# A nanobody on a helical repeat protein: reading the interface

## The site and the starting binder

The target is the HEAT repeat-containing protein from Parasphingorhabdus halotolerans, whose repeats are helices stacked side by side. The site poses a mixed problem: exposed tryptophans and aliphatic side chains want to be covered, yet basic and acidic residues lie among them, and a polar loop runs along one edge. A binder must bury the greasy parts without leaving the charges unanswered.

Target sequence: MLDLMMSDSFENRLSGGHPNSLGDTLNVVDDILADQEKLTELIECYDSSDEVVRLRTSNALKRVQLARPSWLLRWTDHLLENIAQIDQASTQWTLAQIFRKMKPDLTDSQYDRAVTILLSNLKHSNDWIVLTQTMETLSSWATRDDGLQKQLKPLLHKHGKDERRSVRNKAEKMLVKLI

Starting nanobody: QVQLQESGGGLVAAGGSLRLSCAASGNVFSIYLMGWYRQAPGKERELVASIDSRGSTYYADSVKGRFTISRDNAKNTVYLAMASLKPEDTAVYYCAARDDDSKHFIPEDLEFLQYWGQGTQVTVSS

Modelled complex:
């Protein structure tokens, strides 16, 4: 029975248990770090109908990026075109974090697409983690992008009036950074 | 703006009990989640237990049935009652908290905890 563990899918391993736990996420990451080809199976877990599987997929993907940032580069267009369409806060804040680290490797076209996605998330999300992470990424990029800065500043002023301290404080800090 | 202060740590024999307290002070009006995390020497910090402002609790498997988290919202204080202590429970115990709810937050993932205490040592002798 234990000898069949290699056949258990990542989707099954990332499902179940208490929804607030990591489940088997850390072992999935270890398996990917031992065999780069398994990253494809992780990325495919975003197709799951189970939001807990997708949440743990995002957690695992960030851990893989931390250890092996170059391994995500081949997935950049997939992240921009397909994963960005997922209507889940943990996916959206994770993309803000992933693109922040990827910035040096983005083409001009990929950068423009990422900016469009992140501006849309900043305009439409109510989740405080999406808002704060997205403001951080866009503000970092806007220091060298006057066009983005012009689009971003009104959104930062809007979020500077949010009733949630985490959102308001982040927006205020980002406005100071862009002076 | 928010300070967390732990108390109640110390030395205890295996099988014994301790009760930790963590009081939040400062601008505390929006604290949603509070929890206990621990770090043993040479290991990563890990979740022990968490409790949200509505009283919903979550426990690490290693402490289920032995530890109880509770919360007094009026005092902005969280408690950890620890029973049947084992030498492997020896660690620095940290209180942590965050504002605002998110449906997709995982307490075992420490990334978005906003406030941390300085820690209190718990040592369980054989």
């Amino acid at each position: 029975m234990l000898d069949l563990m290699m056949s258990d899918s990542f989707e099954n391993r990332l499902s179940g248990g208490h929804p607030n736990s990591l489940g088997d996420t850390l072992n999935v990451v270890d398996d990917i770090l031992a065999d780069q080809e398994k990253l494809t199976e992780l990325i495919e877990c975003y197709d799951s109908s189970d939001e807990v599987v997708r949440l743990r997929t995002s957690n695992a993907l960030k851990r893989v990026q931390l250890a092996r940032p170059s391994w995500l580069l081949r997935w950049t267009d997939h992240l921009l075109e397909n994963i960005a369409q997922i209507d889940q806060a943990s996916t959206q804040w994770t993309l803000a974090q992933i693109f922040r680290k990827m910035k040096p490797d983005l083409t001009d076209s990929q950068y423009d697409r990422a900016v469009t996605i992140l501006l849309s998330n900043l305009k439409h999300s109510n989740d405080w983690i999406v808002l704060t992470q997205t403001m951080e990424t866009l503000s970092s990029w806007a220091t060298r992008d006057d066009g983005l800065q012009k689009q971003l500043k009104p959104l930062l002023h809007k979020h500077g009036k949010d009733e949630r301290r985490s959102v308001r404080n982040k927006a205020e800090k980002m406005l100071v950074k862009l002076i | 703006q928010v300070q967390l202060q732990e108390s109640g740590g110390g030395l205890v024999a295996a099988g014994g009990s301790l009760r930790l307290s963590c009081a939040a002070s400062g601008n505390v009006f929006s604290i949603y989640l509070m929890g206990w995390y621990r770090q043993a020497p040479g290991k990563e910090r890990e979740l022990v237990a968490s409790i949200d402002s509505r009283g919903s609790t979550y426990y690490a498997d290693s402490v289920k049935g032995r530890f109880t988290i509770s919360r007094d919202n009026a005092k902005n204080t969280v408690y950890l009652a620890m029973a049947s202590l084992k030498p492997e429970d020896t660690a620095v115990y940290y209180c942590a908290a965050r504002d605002d709810d998110s449906k997709h937050f995982i307490p075992e993932d420490l990334e978005f905890l906003q406030y941390w205490g300085q820690g209190t040592q718990v040592t369980v002798s054989s």

Residues are numbered sequentially along each chain. All structures and binding outcomes here are computed from predicted complexes, not measured.

In the starting model, the binder's CDR3 does most of the work. Asp99 pairs with target Arg165, Glu111 with target Lys62, and Phe112 covers target Trp93 and Trp128. Tyr58 in CDR2 reaches the target loop at His18, Asn20 and Ser21.

## Asn59, the polar loop and Trp128

Q: Would the Asp109Arg variant, in CDR3, be preferred over the incumbent for engaging the target?

A: No; the incumbent is predicted to bind far better. Asp109 hydrogen-bonds target Asn59, while the arginine variant yields no reliable pose from which to read contacts. A likely reason is charge: the edit puts a positive side chain in a neighborhood that already holds target Lys62. Asp109 stays.

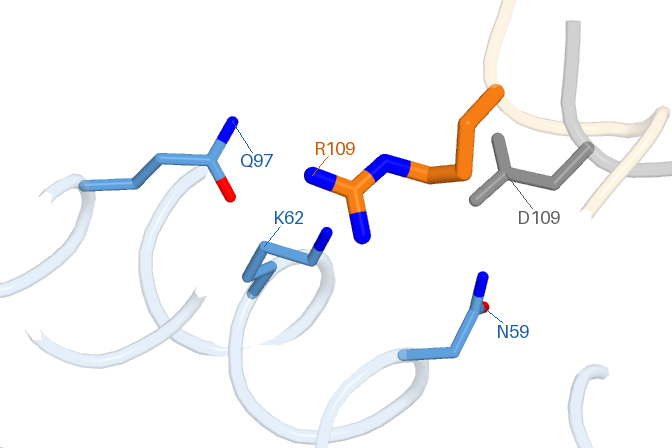
Close-up of Asp109Arg laid onto the earlier pose, with target Asn59, Lys62 and Gln97; old side chain gray, new one orange, target residues blue. Dashes in these pictures mark polar contacts in a single prediction; a bond that most other predictions lack is treated as absent in the text.

Q: Could Phe29Tyr + Tyr58Ser, in CDR1 and CDR2, cost the binder some of its grip on the target?

A: Yes, the predicted grip loosens greatly. Phe29 has no steady target contact, whereas Tyr58 lies against target His18, Asn20 and Ser21. The variant's pose is too uncertain to show what replaces this. Serine is much smaller than tyrosine and probably covers the loop poorly, but the two edits are not separated. The incumbent is unchanged.

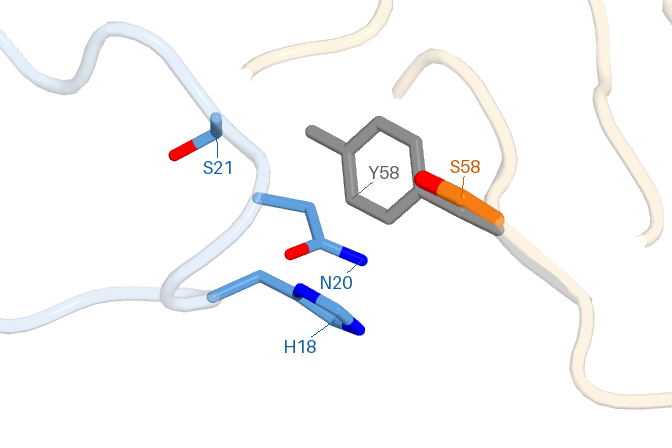
Close-up of Tyr58Ser laid onto the earlier pose, with target His18, Asn20 and Ser21.

Q: Would Arg98Phe + Asp100Val, both in CDR3, likely compromise the hold of the binder on the target?

A: Yes, severely, according to the prediction. Arg98 lies on target Trp128. Asp100 also touches Trp128, sits against target Arg164 and hydrogen-bonds target Ser166. No trustworthy pose emerges for the pair. Valine can neither form that side-chain hydrogen bond nor carry a charge toward Arg164, which may matter, though the share of each edit is unknown. Both original residues stay.

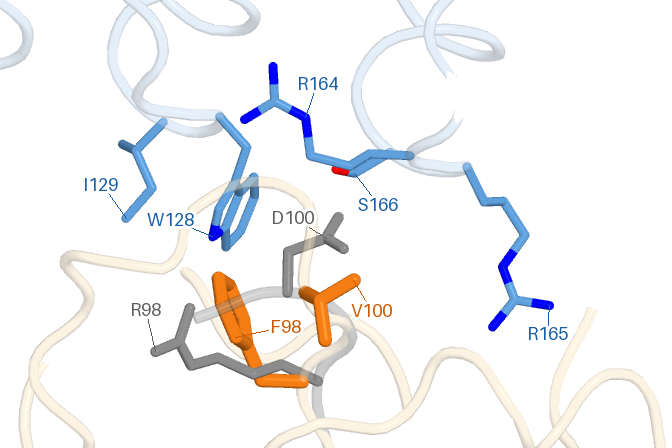
Close-up of Arg98Phe and Asp100Val laid onto the earlier pose, with target Trp128, Ile129, Arg164, Arg165 and Ser166.

## The CDR3 tip and its flanks

Q: Any binding penalty from Pro107Phe, at the CDR3 tip?

A: None; it's a large predicted bonus. Pro107 touches only target Asn20. Phe107 covers both His18 and Asn20, and its backbone hydrogen-bonds the backbone of Asn20; the backbone of neighboring Phe105 also bonds Asn20. Contacts from Asn27 and Ser30 to target Arg165 disappear, as does Tyr58's touch on Asn20. The larger aromatic surface plausibly outweighs these losses. Phe107 joins the incumbent.

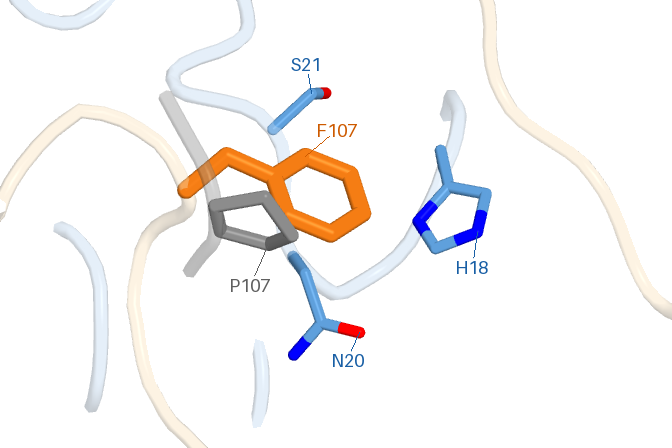
Close-up of Pro107Phe, with target His18, Asn20 and Ser21.

Q: Would the Gln114His variant, at the far end of CDR3, be preferred over the incumbent?

A: No; neither is predicted to bind better. Both side chains rest on target Trp128, so the main contact survives. The hydrogen bond from Ser102 to target Asp127 is lost, with no visible effect on the outcome. Histidine and glutamine seem interchangeable here, and Gln114 is kept.

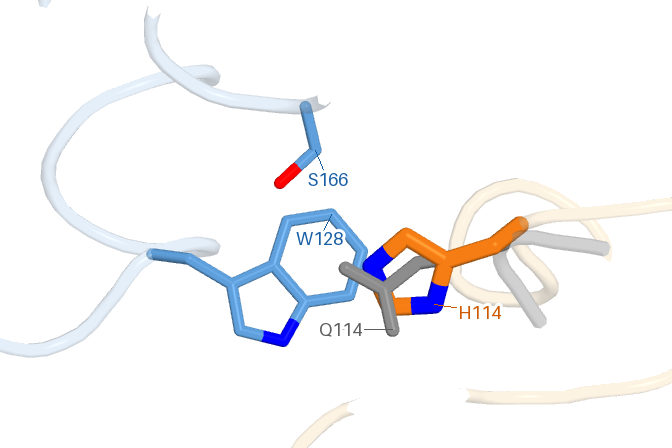
Close-up of Gln114His, with target Trp128 and Ser166.

Q: Could Ser102Asn + Glu111Tyr, both in CDR3, cost the binder some grip?

A: Yes, the grip is predicted to loosen. Asn102 keeps Ser102's hydrogen bond to target Asp127. Tyr111 gives up Glu111's bond to target Gln97 but bonds Lys62 and Trp93 and lies against Trp93, Gln97 and Ile129. Those added contacts do not explain a worse result. One possible reason is the lost negative charge near Lys62, but the edits came together. Neither is carried forward.

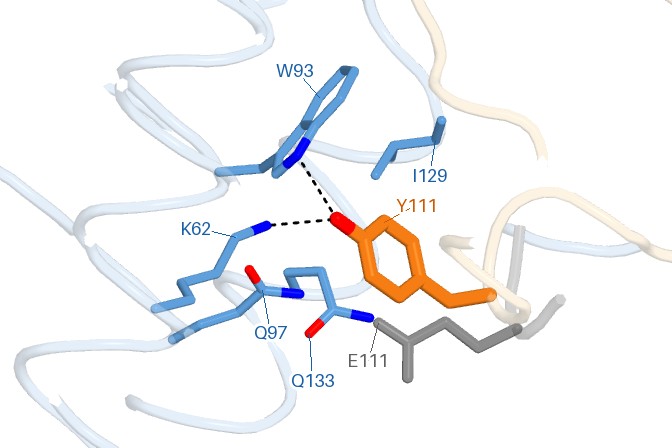
Close-up of Glu111Tyr, with target Lys62, Trp93, Gln97, Ile129 and Gln133.

## From Trp128 to the Leu55 patch

Q: Would Arg98Met + His104Leu, in CDR3, likely compromise the binder's hold?

A: Unlikely; the hold is predicted to tighten. Arg98 has only a marginal contact with target Trp128 and Ile129, while Met98 settles on Trp128. His104 bonds and touches target Glu51; Leu104 instead covers Pro19, Glu51, Val52 and Leu55. Asp99 regains its salt bridge to Arg165, though Phe107 loses His18. Nonpolar side chains probably suit these nonpolar surfaces better, but the credit is shared. Both edits enter the incumbent.

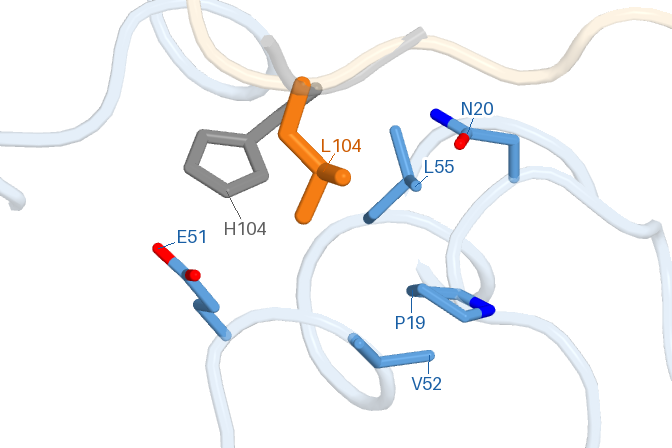
Close-up of His104Leu, with target Pro19, Asn20, Glu51, Val52 and Leu55.

Q: Any binding penalty from Leu104Asn + Glu108Pro, in CDR3?

A: Yes, a large predicted penalty. Asn104 swaps Leu104's nonpolar contacts for a hydrogen bond to target Asp127. Pro108 still touches target Leu22, adds Asn20 and bonds Asn59 through its backbone. Yet the whole pose shifts, and backbone bonds from Asp100 and Asp101 to Trp128 vanish. Proline's rigidity may contribute, but the edits cannot be told apart. Leu104 and Glu108 remain.

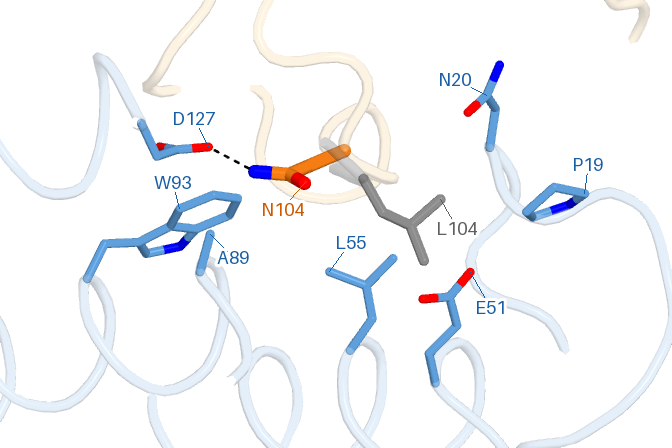
Close-up of Leu104Asn, with target Pro19, Asn20, Glu51, Leu55, Ala89, Trp93 and Asp127.

Q: Would the Tyr58Asn + Phe107Leu variant, pairing CDR2 with the CDR3 tip, be preferred over the incumbent?

A: No; the incumbent is predicted to bind better. Asn58 still touches target His18 but loses Ser21, while Leu107 keeps both of Phe107's contacts with Asn20. Glu111's salt bridge to Lys62 also goes. Asparagine offers less surface than tyrosine, a possible reason for the weaker result, though the edits are not isolated. Tyr58 and Phe107 stay.

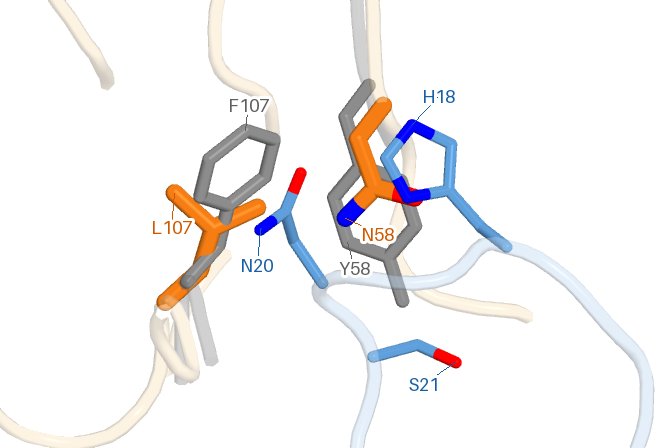
Close-up of Tyr58Asn and Phe107Leu, with target His18, Asn20 and Ser21.

Q: Could Gln114His, now tried on the updated incumbent, cost the binder some grip?

A: No, the predicted grip stays as before. His114 keeps target Trp128 and adds Ser166, and Phe107 regains His18, but Glu111 loses its salt bridge to Lys62. These gains and losses may roughly cancel. Gln114 is kept again.

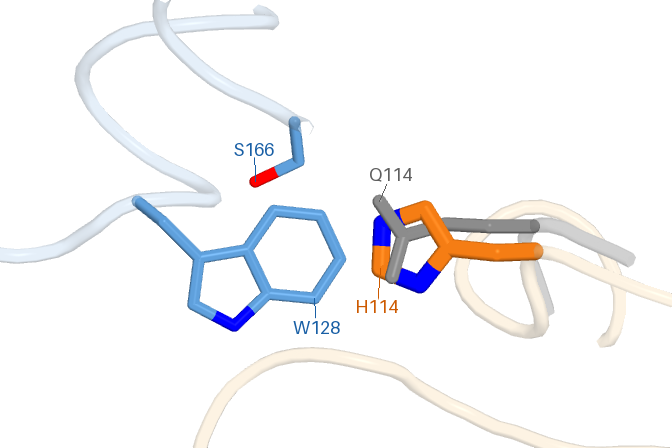
Close-up of Gln114His in the updated incumbent, with target Trp128 and Ser166.

## The middle of CDR3

Q: Would Asp100Glu + Ile106Tyr likely compromise the hold?

A: Yes, severely, by prediction. Glu100 keeps all of Asp100's contacts and adds hydrogen bonds to the backbone of target Arg165 and Ser166. Tyr106 keeps Ile106's contacts, adds Ser21 and bonds the backbone of Leu55 and Arg56. Meanwhile Phe105 leaves Trp93 and Asp109 loses Asn59. Tyrosine's extra bulk may disturb these neighbors, but this round cannot assign blame. Asp100 and Ile106 stay.

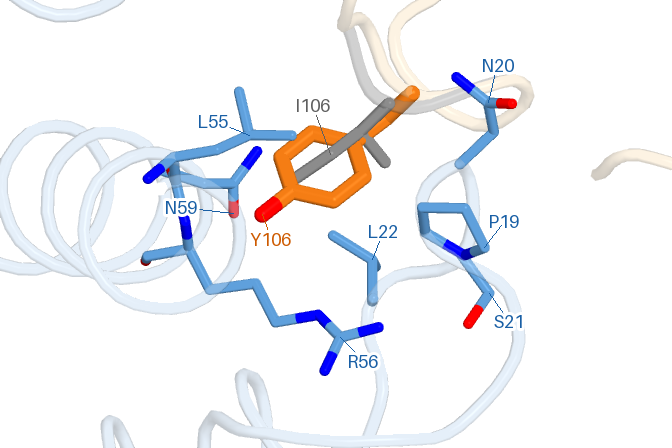
Close-up of Ile106Tyr, with target Pro19, Asn20, Ser21, Leu22, Leu55, Arg56 and Asn59.

Q: Any binding penalty from Leu104Asn + Phe107Leu?

A: None predicted, and no bonus either. Asn104 keeps target Leu55, gives up Pro19 and Val52, and hydrogen-bonds Glu51. Leu107 retains Phe107's contacts with Asn20. Asp109 gains a salt bridge to Arg63, while Asp101 loses its backbone bond to Trp128. New polar contacts may offset the lost nonpolar ones. The incumbent does not change.

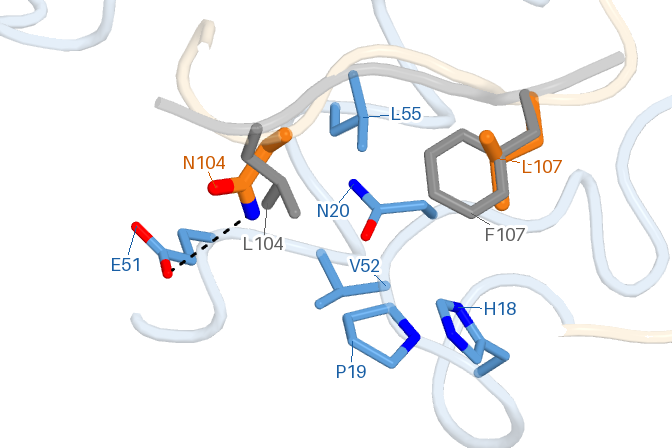
Close-up of Leu104Asn and Phe107Leu, with target His18, Pro19, Asn20, Glu51, Val52 and Leu55.

Q: Would the Asp100Gly variant be preferred over the incumbent?

A: No; the incumbent is predicted to bind better. Gly100 keeps the backbone bond to target Trp128 but loses the hydrogen bond to Ser166 and the contacts with Trp128 and Arg164. Backbone bonds from Asp101 and Lys103 vanish too. With no side chain, glycine cannot supply what aspartate does, the probable reason here. Asp100 stays.

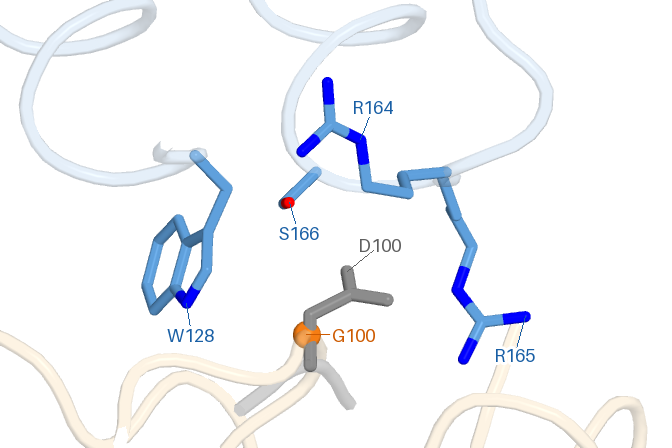
Close-up of Asp100Gly, with target Trp128, Arg164, Arg165 and Ser166.

Q: Could Ser102Pro + Gln114His cost the binder some grip?

A: No, the grip is predicted to tighten. Ser102 bonds target Asp127 and touches Ile129; Pro102 drops the bond but covers Trp128 and Ile129. His114 rests on Trp128 and Ser166, and Asp109 gains a salt bridge to Lys62. Because Gln114His alone changes little on this same incumbent, the gain probably depends on Pro102, whose nonpolar ring suits this surface. Both edits are carried forward.

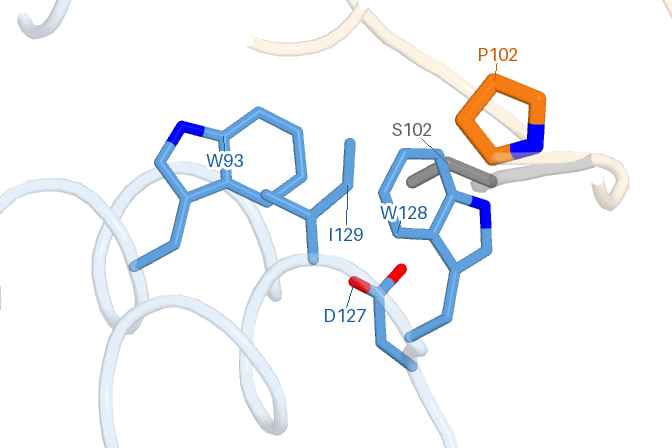
Close-up of Ser102Pro, with target Trp93, Asp127, Trp128 and Ile129.

Q: Would Ile106Tyr, this time alone, likely compromise the hold?

A: Yes, severely, by prediction. Tyr106 again gains contacts, with target Ser21, Arg56 and Asn59, including hydrogen bonds to the backbone of Leu55 and Arg56. But Phe105 loses Trp93, and Asp109 loses both Asn59 and Lys62. The larger side chain probably costs more around it than it earns. Ile106 stays.

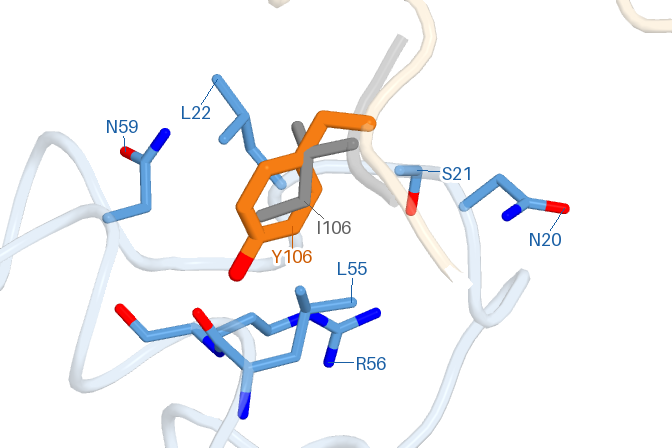
Close-up of Ile106Tyr alone, with target Asn20, Ser21, Leu22, Leu55, Arg56 and Asn59.

## Across CDR3, from Trp128 to the polar loop

Q: Any binding penalty from Pro102Arg + Phe107Tyr?

A: Yes, a predicted penalty. Arg102 forms a salt bridge with target Asp127 and touches Trp93, Trp128 and Ile129. Tyr107 keeps Asn20 but loses His18. Asp100's backbone bond to Trp128 and Asp109's salt bridge to Lys62 also disappear. Those losses may outweigh the new charge pair, though the edits' effects are shared. Pro102 and Phe107 stay.

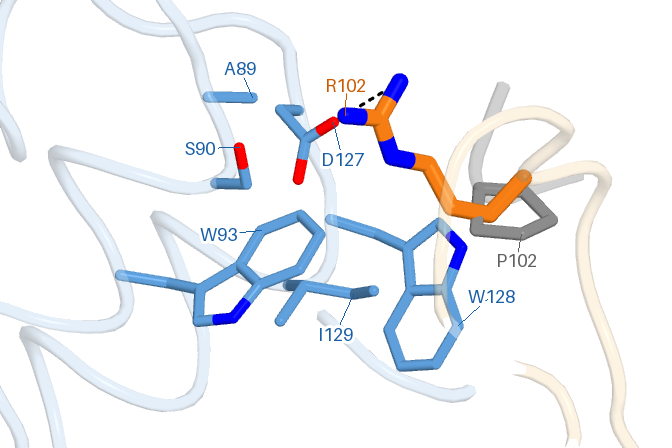
Close-up of Pro102Arg, with target Ala89, Ser90, Trp93, Asp127, Trp128 and Ile129.

Q: Would the Met98Ile + Phe107Ile variant be preferred over the incumbent?

A: No; the incumbent is predicted to bind better. Ile98 still covers target Trp128. Ile107 keeps its Asn20 contacts but loses His18, and Asp109 loses Lys62. Isoleucine lacks phenylalanine's aromatic ring, which may explain the lost His18 contact, but the pair leaves each edit's effect open. Met98 and Phe107 stay.

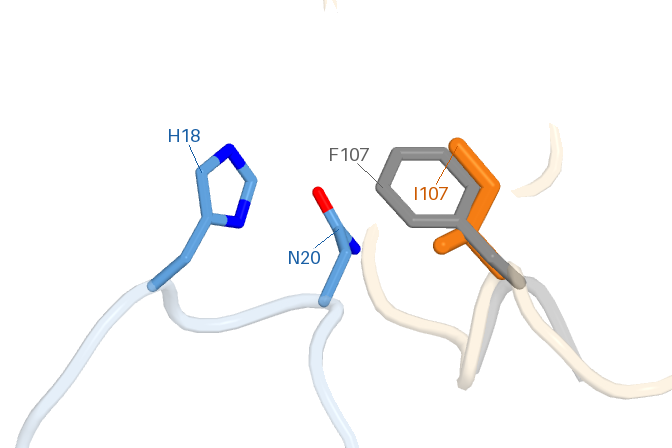
Close-up of Phe107Ile, with target His18 and Asn20.

Q: Could Phe112Gln, near the end of CDR3, cost the binder some grip?

A: No, the predicted grip stays as before. Phe112 lies against target Trp93, Ile129 and Gln133; Gln112 keeps only Ile129. The contacts alone would suggest a loss, so they do not explain this result. Phe112 remains in the incumbent.

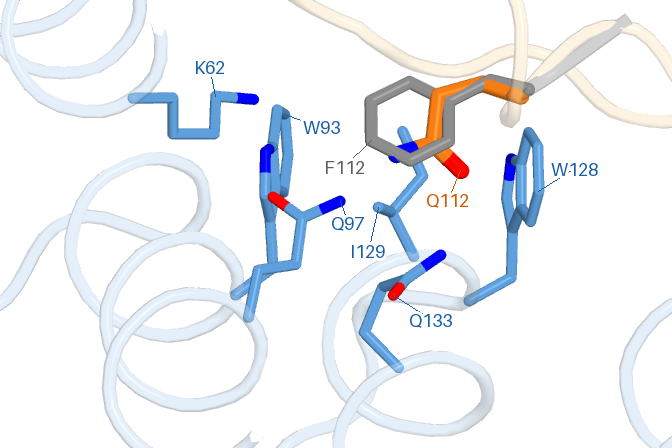
Close-up of Phe112Gln, with target Lys62, Trp93, Gln97, Trp128, Ile129 and Gln133.

## The resulting design

The overall best is the incumbent carrying Pro107Phe, Arg98Met, His104Leu, Ser102Pro and Gln114His. It is predicted to bind far better than the starting nanobody.

Final sequence: QVQLQESGGGLVAAGGSLRLSCAASGNVFSIYLMGWYRQAPGKERELVASIDSRGSTYYADSVKGRFTISRDNAKNTVYLAMASLKPEDTAVYYCAAMDDDPKLFIFEDLEFLHYWGQGTQVTVSS

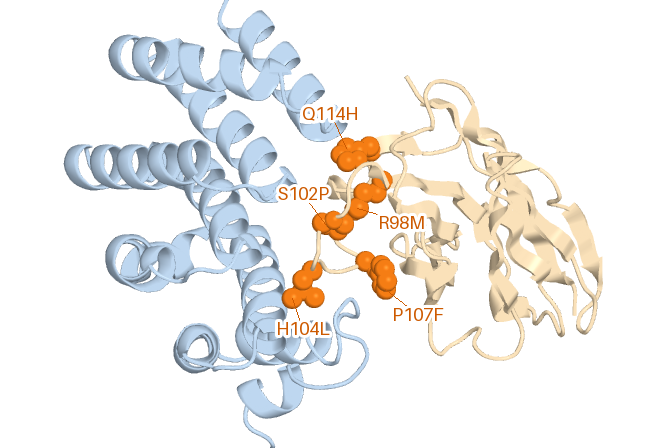
The whole final complex, target pale blue and binder pale orange, with side chains that differ from the start as orange spheres.

## What this target wants from a binder

The predictions favor a CDR3 that covers nonpolar surface while keeping its acids. At 107, phenylalanine spans target His18 and Asn20; it clearly beats proline, while leucine, tyrosine and isoleucine were tried only alongside other edits. At 98 and 102, methionine and proline suit Trp128, though each arrived with a partner. Leucine at 104 covers the Leu55 patch, but asparagine can be tolerated in one combination.

Keep isoleucine at 106: tyrosine there is strongly disfavored even though it adds contacts. Keep an acid at 100, since glycine alone weakens the prediction; whether glutamate would serve is unresolved. Keep aspartate at 109, near Asn59 and Lys62, and avoid arginine there. Glutamate at 111 and tyrosine at 58 look worth keeping, with less certainty, because their replacements were never tested alone. Positions 112 and 114 appear more forgiving.

The broader lesson is that a new contact is not automatically a gain. The predictions favor side chains that fit their own patch without costing their neighbors theirs.